Engineer: The target is the molybdopterin synthase sulfur carrier subunit from Candidatus Bipolaricaulota.

Target sequence: MKISVKLFGEFRAVVGADRLDLDLPEGTTCGEALRILAEREPVLGPLLFKEGRLREHLHVFVNGRNVAHLRGEATRLASGDAMTFFPPISGG

Starting nanobody, numbered sequentially: QVQLQESGGGLVQAGSSLRLACAATGSTAHIFNMGWYRQAPGKQRGMVAIITRGGREVYADSVKGRFTISRDNAKNTVYLQMNSLKPEDTATYYCHALEVRITGGIQTRTHYWGQGTQVTVSS

A model of the two together, with the target as the first chain:
Amino acid sequence: MKISVKLFGEFRAVVGADRLDLDLPEGTTCGEALRILAEREPVLGPLLFKEGRLREHLHVFVNGRNVAHLRGEATRLASGDAMTFFPPISGG
Amino acid sequence: QVQLQESGGGLVQAGSSLRLACAATGSTAHIFNMGWYRQAPGKQRGMVAIITRGGREVYADSVKGRFTISRDNAKNTVYLQMNSLKPEDTATYYCHALEVRITGGIQTRTHYWGQGTQVTVSS
């Protein structure tokens, strides 16, 4: 299945692209897709993960819906889905 | 084509420092970021540090505070200053460059790898 990943802010700046396309196994979850993305674009690894875990304040969206309101990292993806994530809001 | 040449590896005692260098030559105008990866025997290759054309730096947690990446944009050369080396830093260190081209709205991403330089840290 194929999904698109939209990149903003710091993620866009370090990747050098507005969007990446991923070809994923059927039944891939949001969390698995983020790990595959970090393998493909290693610069994203430290930005998405700390100590093997998704960073706590990262906001992840699938088709405009925050996955915190779905199944979190276990949210299943479908062909044609659009995923994006925003850096945490920093207090400075 | 881009060619990457690493230098500066070696055998050192724990607590020592080394500086790696990687020169990019060839068609380098579209290199977006460069960096260092390492692979120990029996392990997967892992990111160490990356620097973008704009100077943004990204580090693996295991090296943050000990390693510093820098870039000479005029020479398309990146450096990795490795301080306070530990036996667990022992690995083959590979230079990497990402080329990004946009032609007719189509983005092409090409990953280039060096041949690797050995860093061995004895206790």

Analyst: All structures and outcomes here are computed predictions, not measurements.

Engineer: Is the variant with Q107E and R109N, both in CDR3, a predicted improvement or regression for binding?

Analyst: A large regression, with no reliable pose. Binder Gln107 only grazes the target, but Arg109 hydrogen-bonds to the target's Val15 backbone and forms a salt bridge with its Glu41. Asparagine is short and neutral, which may explain the loss, though the mutations aren't separated.

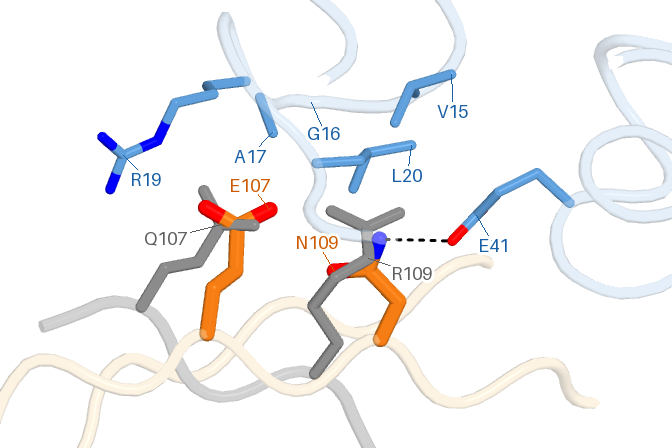
Q107E and R109N near target Val15, Ala17 and Glu41, with old side chains gray, new ones orange and target residues blue. Here and below, any dashes link polar atoms that lie close in one sampled model; the text counts only contacts that most of the models share.

Engineer: Does R56Q, in CDR2, make a better or worse predicted binder?

Analyst: Neither; it stays comparable, so the starting design remains the incumbent. Arginine rests against target Glu10 and Val14, while glutamine touches only Val14. The charge seems dispensable here.

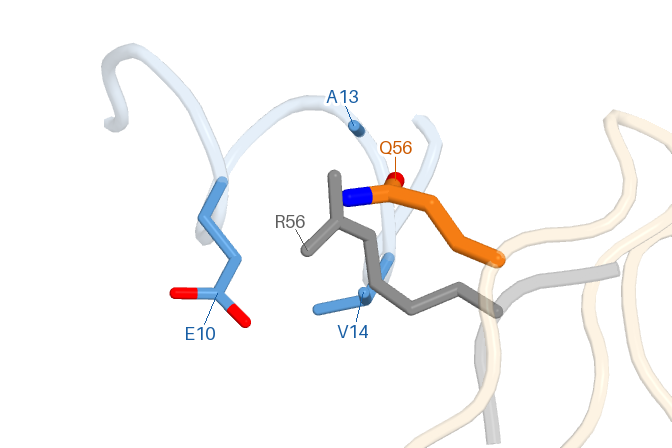
R56Q beside target Glu10, Ala13 and Val14.

Engineer: Are F32N and N33R, in CDR1, a predicted upgrade or downgrade?

Analyst: An upgrade, and the new incumbent. Binder Phe32 lies over target Ala13 through Gly16; asparagine trades that packing for a hydrogen bond to Ala13's backbone. Binder Arg33 keeps its predecessor's bond to the target's Val14 backbone and also reaches its Val43. The nanobody's Gln107 gains a bond to target Asp18's backbone too. Polar groups plausibly suit this exposed backbone, but neither mutation can be credited alone.

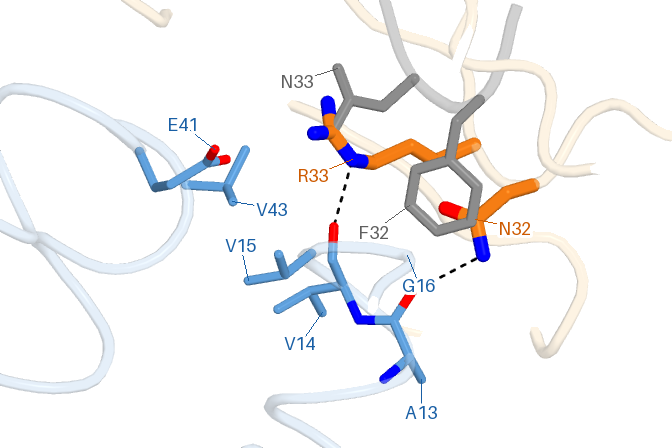
F32N and N33R near target Ala13, Val14, Gly16 and Val43.

Engineer: Would the variant with R33Q and R56K outcompete the incumbent?

Analyst: No, it is predicted to lose badly. Binder Gln33 still bonds to target Val14 but misses Val43, and Lys56 touches target Glu10 without the salt bridge that arginine makes in the incumbent. Binder Asn32 and Gln107 also lose their backbone bonds, so the damage may be distributed.

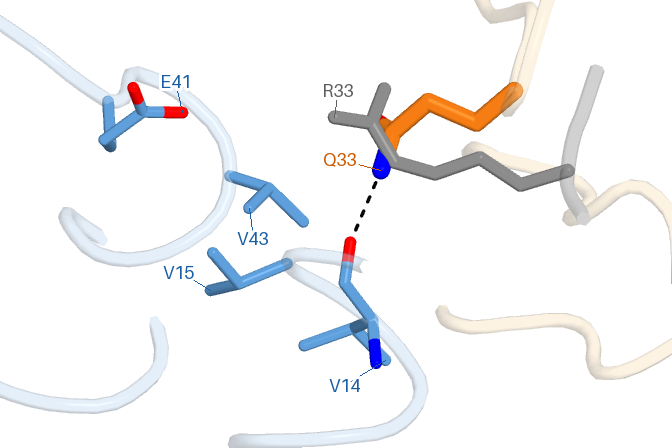
R33Q near target Val14, Glu41 and Val43.

Engineer: Is E57A, in CDR2, an upgrade for predicted binding?

Analyst: No, it's a steep downgrade. Neither side chain steadily touches the target. Elsewhere, binder Arg33 gains a salt bridge to target Glu41, while CDR3 loses contacts with target Gly16 and Asp18. The effect looks indirect, and the contacts don't settle its cause.

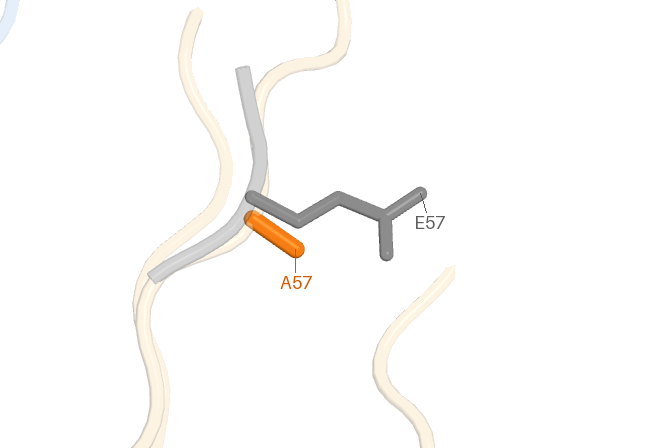
E57A, with no target residue close enough to draw.

Engineer: Is R109Q a predicted improvement or regression?

Analyst: A major regression. Glutamine keeps the bond to target Val15's backbone but gives up the Glu41 salt bridge and Gly16 contact, and binder Gln107 lets go of target Asp18. This lone mutation suggests that hydrogen bonding is insufficient here without arginine's charge and reach.

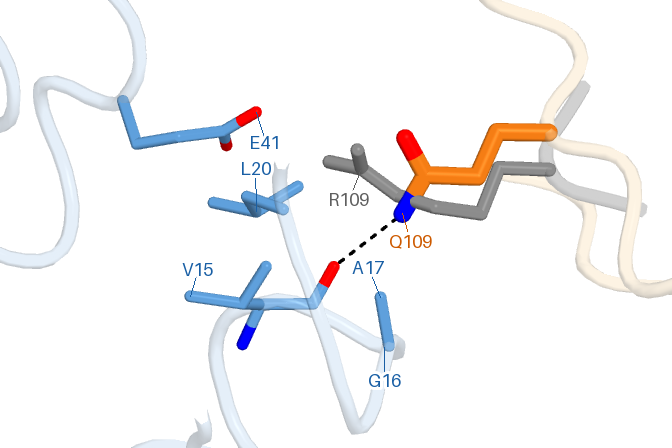
R109Q near target Val15, Gly16 and Glu41.

Engineer: Do R33I and the CDR2 mutation R53K make a better or worse binder?

Analyst: A much worse one, by prediction. Isoleucine sits against target Val14 and Val15, but its side chain cannot hydrogen-bond. The backbone bonds from binder positions 32 and 33 disappear, and the pose shifts. Position 53 has no steady contact either way, so I suspect R33I, without proof.

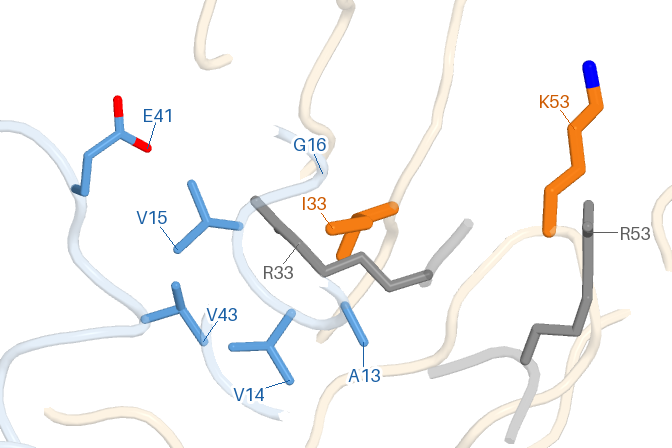
R33I and R53K, shown with target Ala13, Val14, Val15 and Val43.

Engineer: For binding, is T52W in CDR2 an upgrade or a downgrade?

Analyst: A severe predicted downgrade. The nanobody's small Thr52 nestles against target Val14, and with tryptophan no dependable pose emerges. The large ring probably has no room.

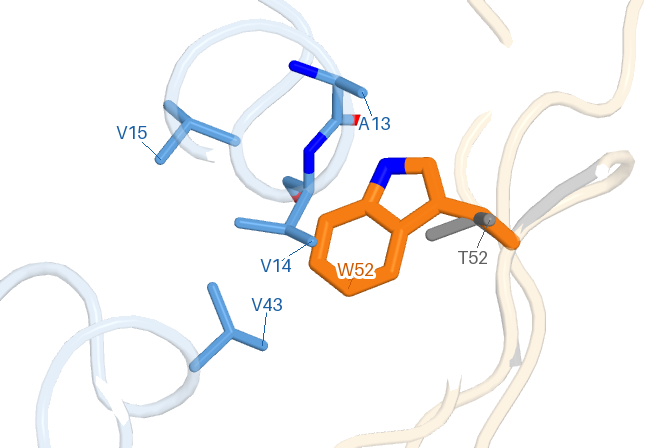
T52W laid onto the earlier pose, near target Val14 and Val43.

Engineer: Would I50F, in CDR2, together with R109Q outcompete the incumbent?

Analyst: No, it is expected to lose heavily, and its placement is uncertain. Binder Ile50 leans on target Val43, where a ring might crowd. But R109Q is very costly by itself, so this says little about phenylalanine.

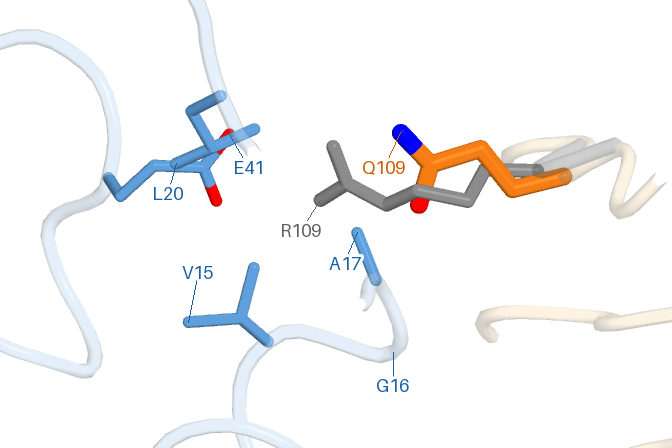
R109Q laid onto the earlier pose, near target Val15 and Glu41.

Engineer: Is R56P an upgrade over the incumbent?

Analyst: No, it's a large predicted downgrade, without a trustworthy pose. The salt bridge to target Glu10 is no longer possible, yet neutral glutamine is tolerated in the starting design. Proline's rigid backbone more likely distorts CDR2.

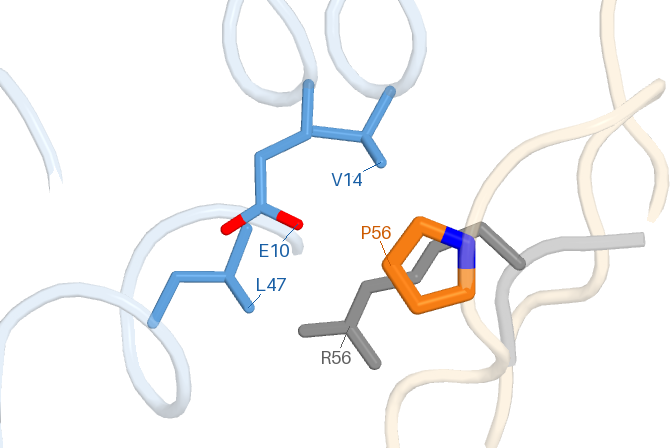
R56P laid onto the earlier pose, near target Glu10, Val14 and Leu47.

Engineer: Is Q107L a predicted improvement or regression?

Analyst: An improvement, and it becomes the incumbent. Glutamine touches target Ala17 and bonds to Asp18's backbone; leucine keeps only the Ala17 contact. A nonpolar partner for alanine's methyl group may be worth more than that hydrogen bond.

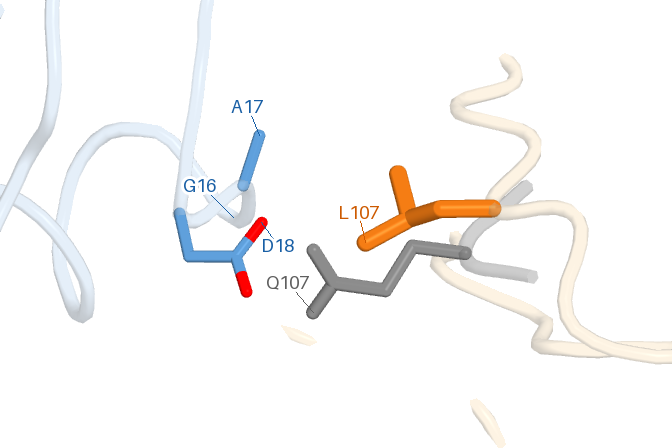
Q107L beside target Gly16, Ala17 and Asp18.

Engineer: Does A29D, in CDR1, make a better or worse predicted binder?

Analyst: Neither; it is comparable and isn't kept. Neither alanine nor aspartate holds a contact with the target, so the added charge probably meets solvent.

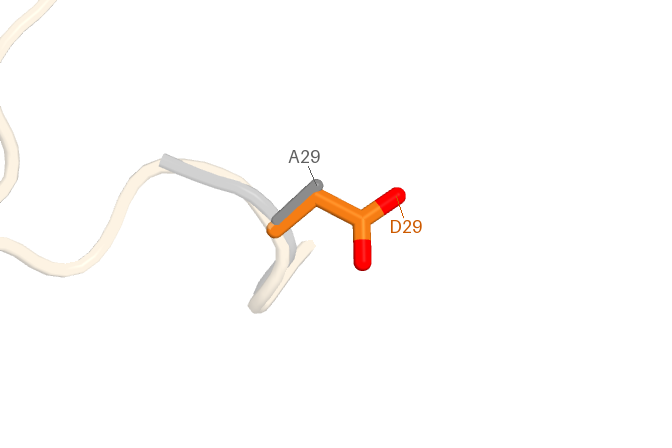
A29D, with no target residue within drawing range.

Engineer: Are R56F and L107H a predicted upgrade or downgrade?

Analyst: Neither; a sideways move, and the incumbent stays. Binder Phe56 replaces the salt bridge with broad packing against target Glu10, Val14, Leu47 and Ile89 through Gly91. His107, like leucine, touches target Ala17. The extra contacts bring no net gain, though the mutations could be offsetting each other.

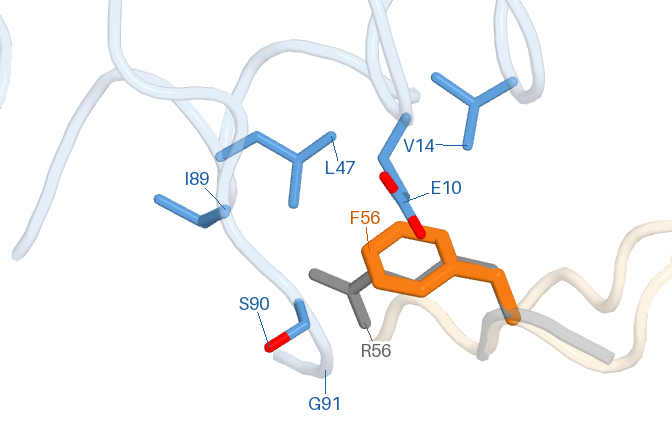
R56F among target Glu10, Val14, Leu47 and Ile89.

Engineer: Would the variant with T52R and R109F outcompete the incumbent?

Analyst: No, it is predicted to fall far behind, with no credible pose. Arginine puts bulk where threonine fits against target Val14, and phenylalanine cannot form a salt bridge with target Glu41. Either could be enough.

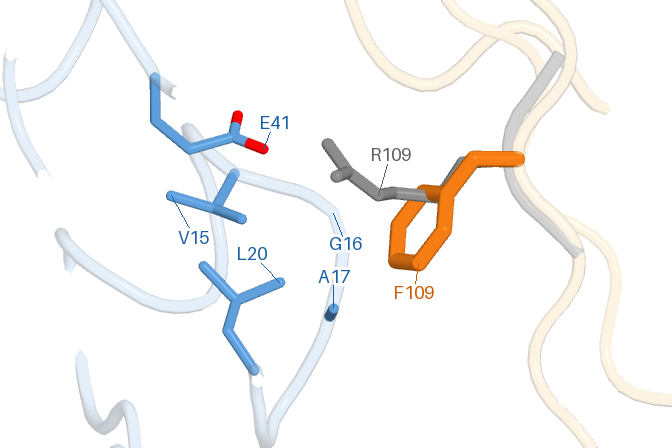
R109F laid onto the earlier pose, near target Val15 and Glu41.

Engineer: Is H30N, in CDR1, an upgrade for predicted binding?

Analyst: No, it's a sideways move and is set aside. The position has no lasting target contact with either residue, consistent with the indifference.

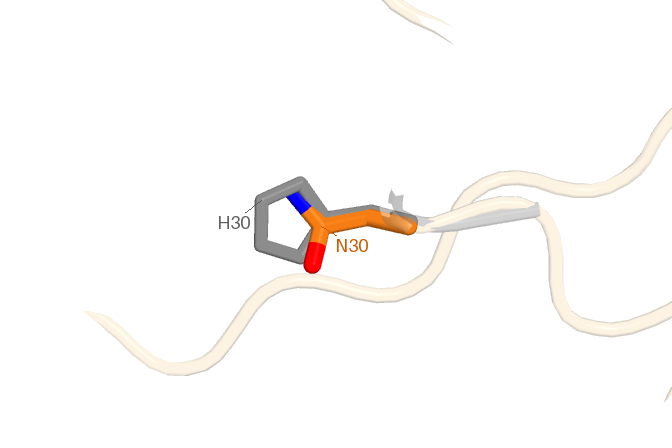
H30N, with no target residue near enough to show.

Engineer: Is A29D combined with R56I a predicted improvement or regression?

Analyst: An improvement, and both are carried forward. Binder Asp29 again makes no steady contact. Ile56 rests against target Glu10 without the salt bridge, and binder Arg109 loses its touch on target Gly16. Since A29D alone is neutral, R56I is the likelier cause, though the contacts don't show why.

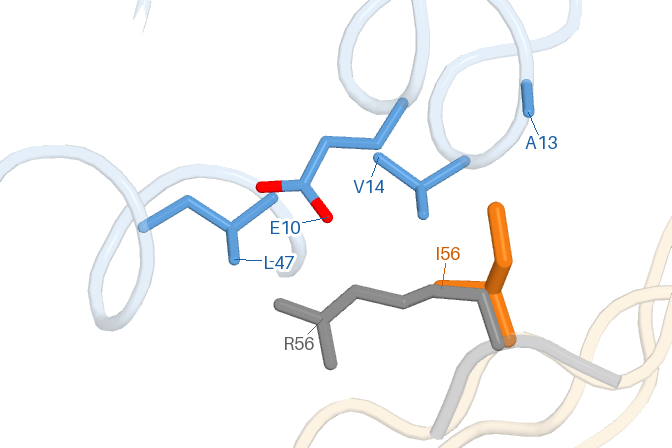
R56I near target Glu10, Val14 and Leu47.

Engineer: Which design is best overall?

Analyst: This one, carrying A29D, F32N, N33R, R56I and Q107L. It is predicted to bind far better than the start, with a confidently modelled interface.

Final sequence: QVQLQESGGGLVQAGSSLRLACAATGSTDHINRMGWYRQAPGKQRGMVAIITRGGIEVYADSVKGRFTISRDNAKNTVYLQMNSLKPEDTATYYCHALEVRITGGILTRTHYWGQGTQVTVSS

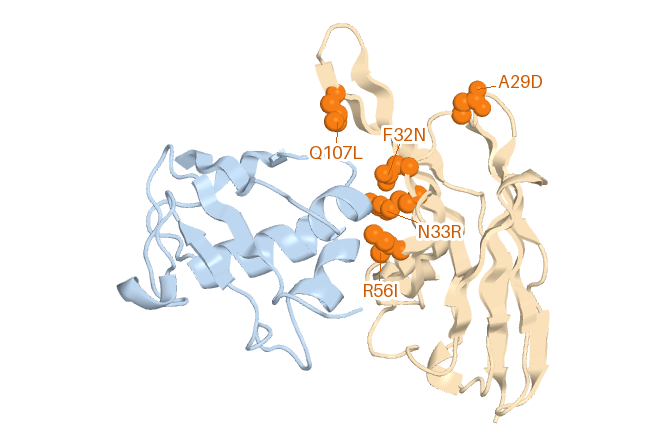
The final complex, with the target pale blue, the binder pale orange and side chains that differ from the start as orange spheres.

Engineer: What does this target want from a binder?

Analyst: The predictions favor hydrogen bonds to its backbone at Ala13, Val14 and Val15, supplied by binder Asn32, Arg33 and Arg109, with Arg109 also pairing with target Glu41. Around these they favor modest, mostly nonpolar side chains. Binder Thr52 meets target Val14, Leu107 meets Ala17, and Met47, Ile50 and Val58 cover the target's patch of Pro42, Val43, Pro46 and Leu47.

Binder position 56 needs no positive charge and does well with isoleucine, while 29 and 30 tolerate the substitutions tried. The predictions argue against bulk at 52, proline at 56, replacing Arg109 or, less certainly, Arg33, and trimming Glu57 to alanine, even though it makes no steady contact.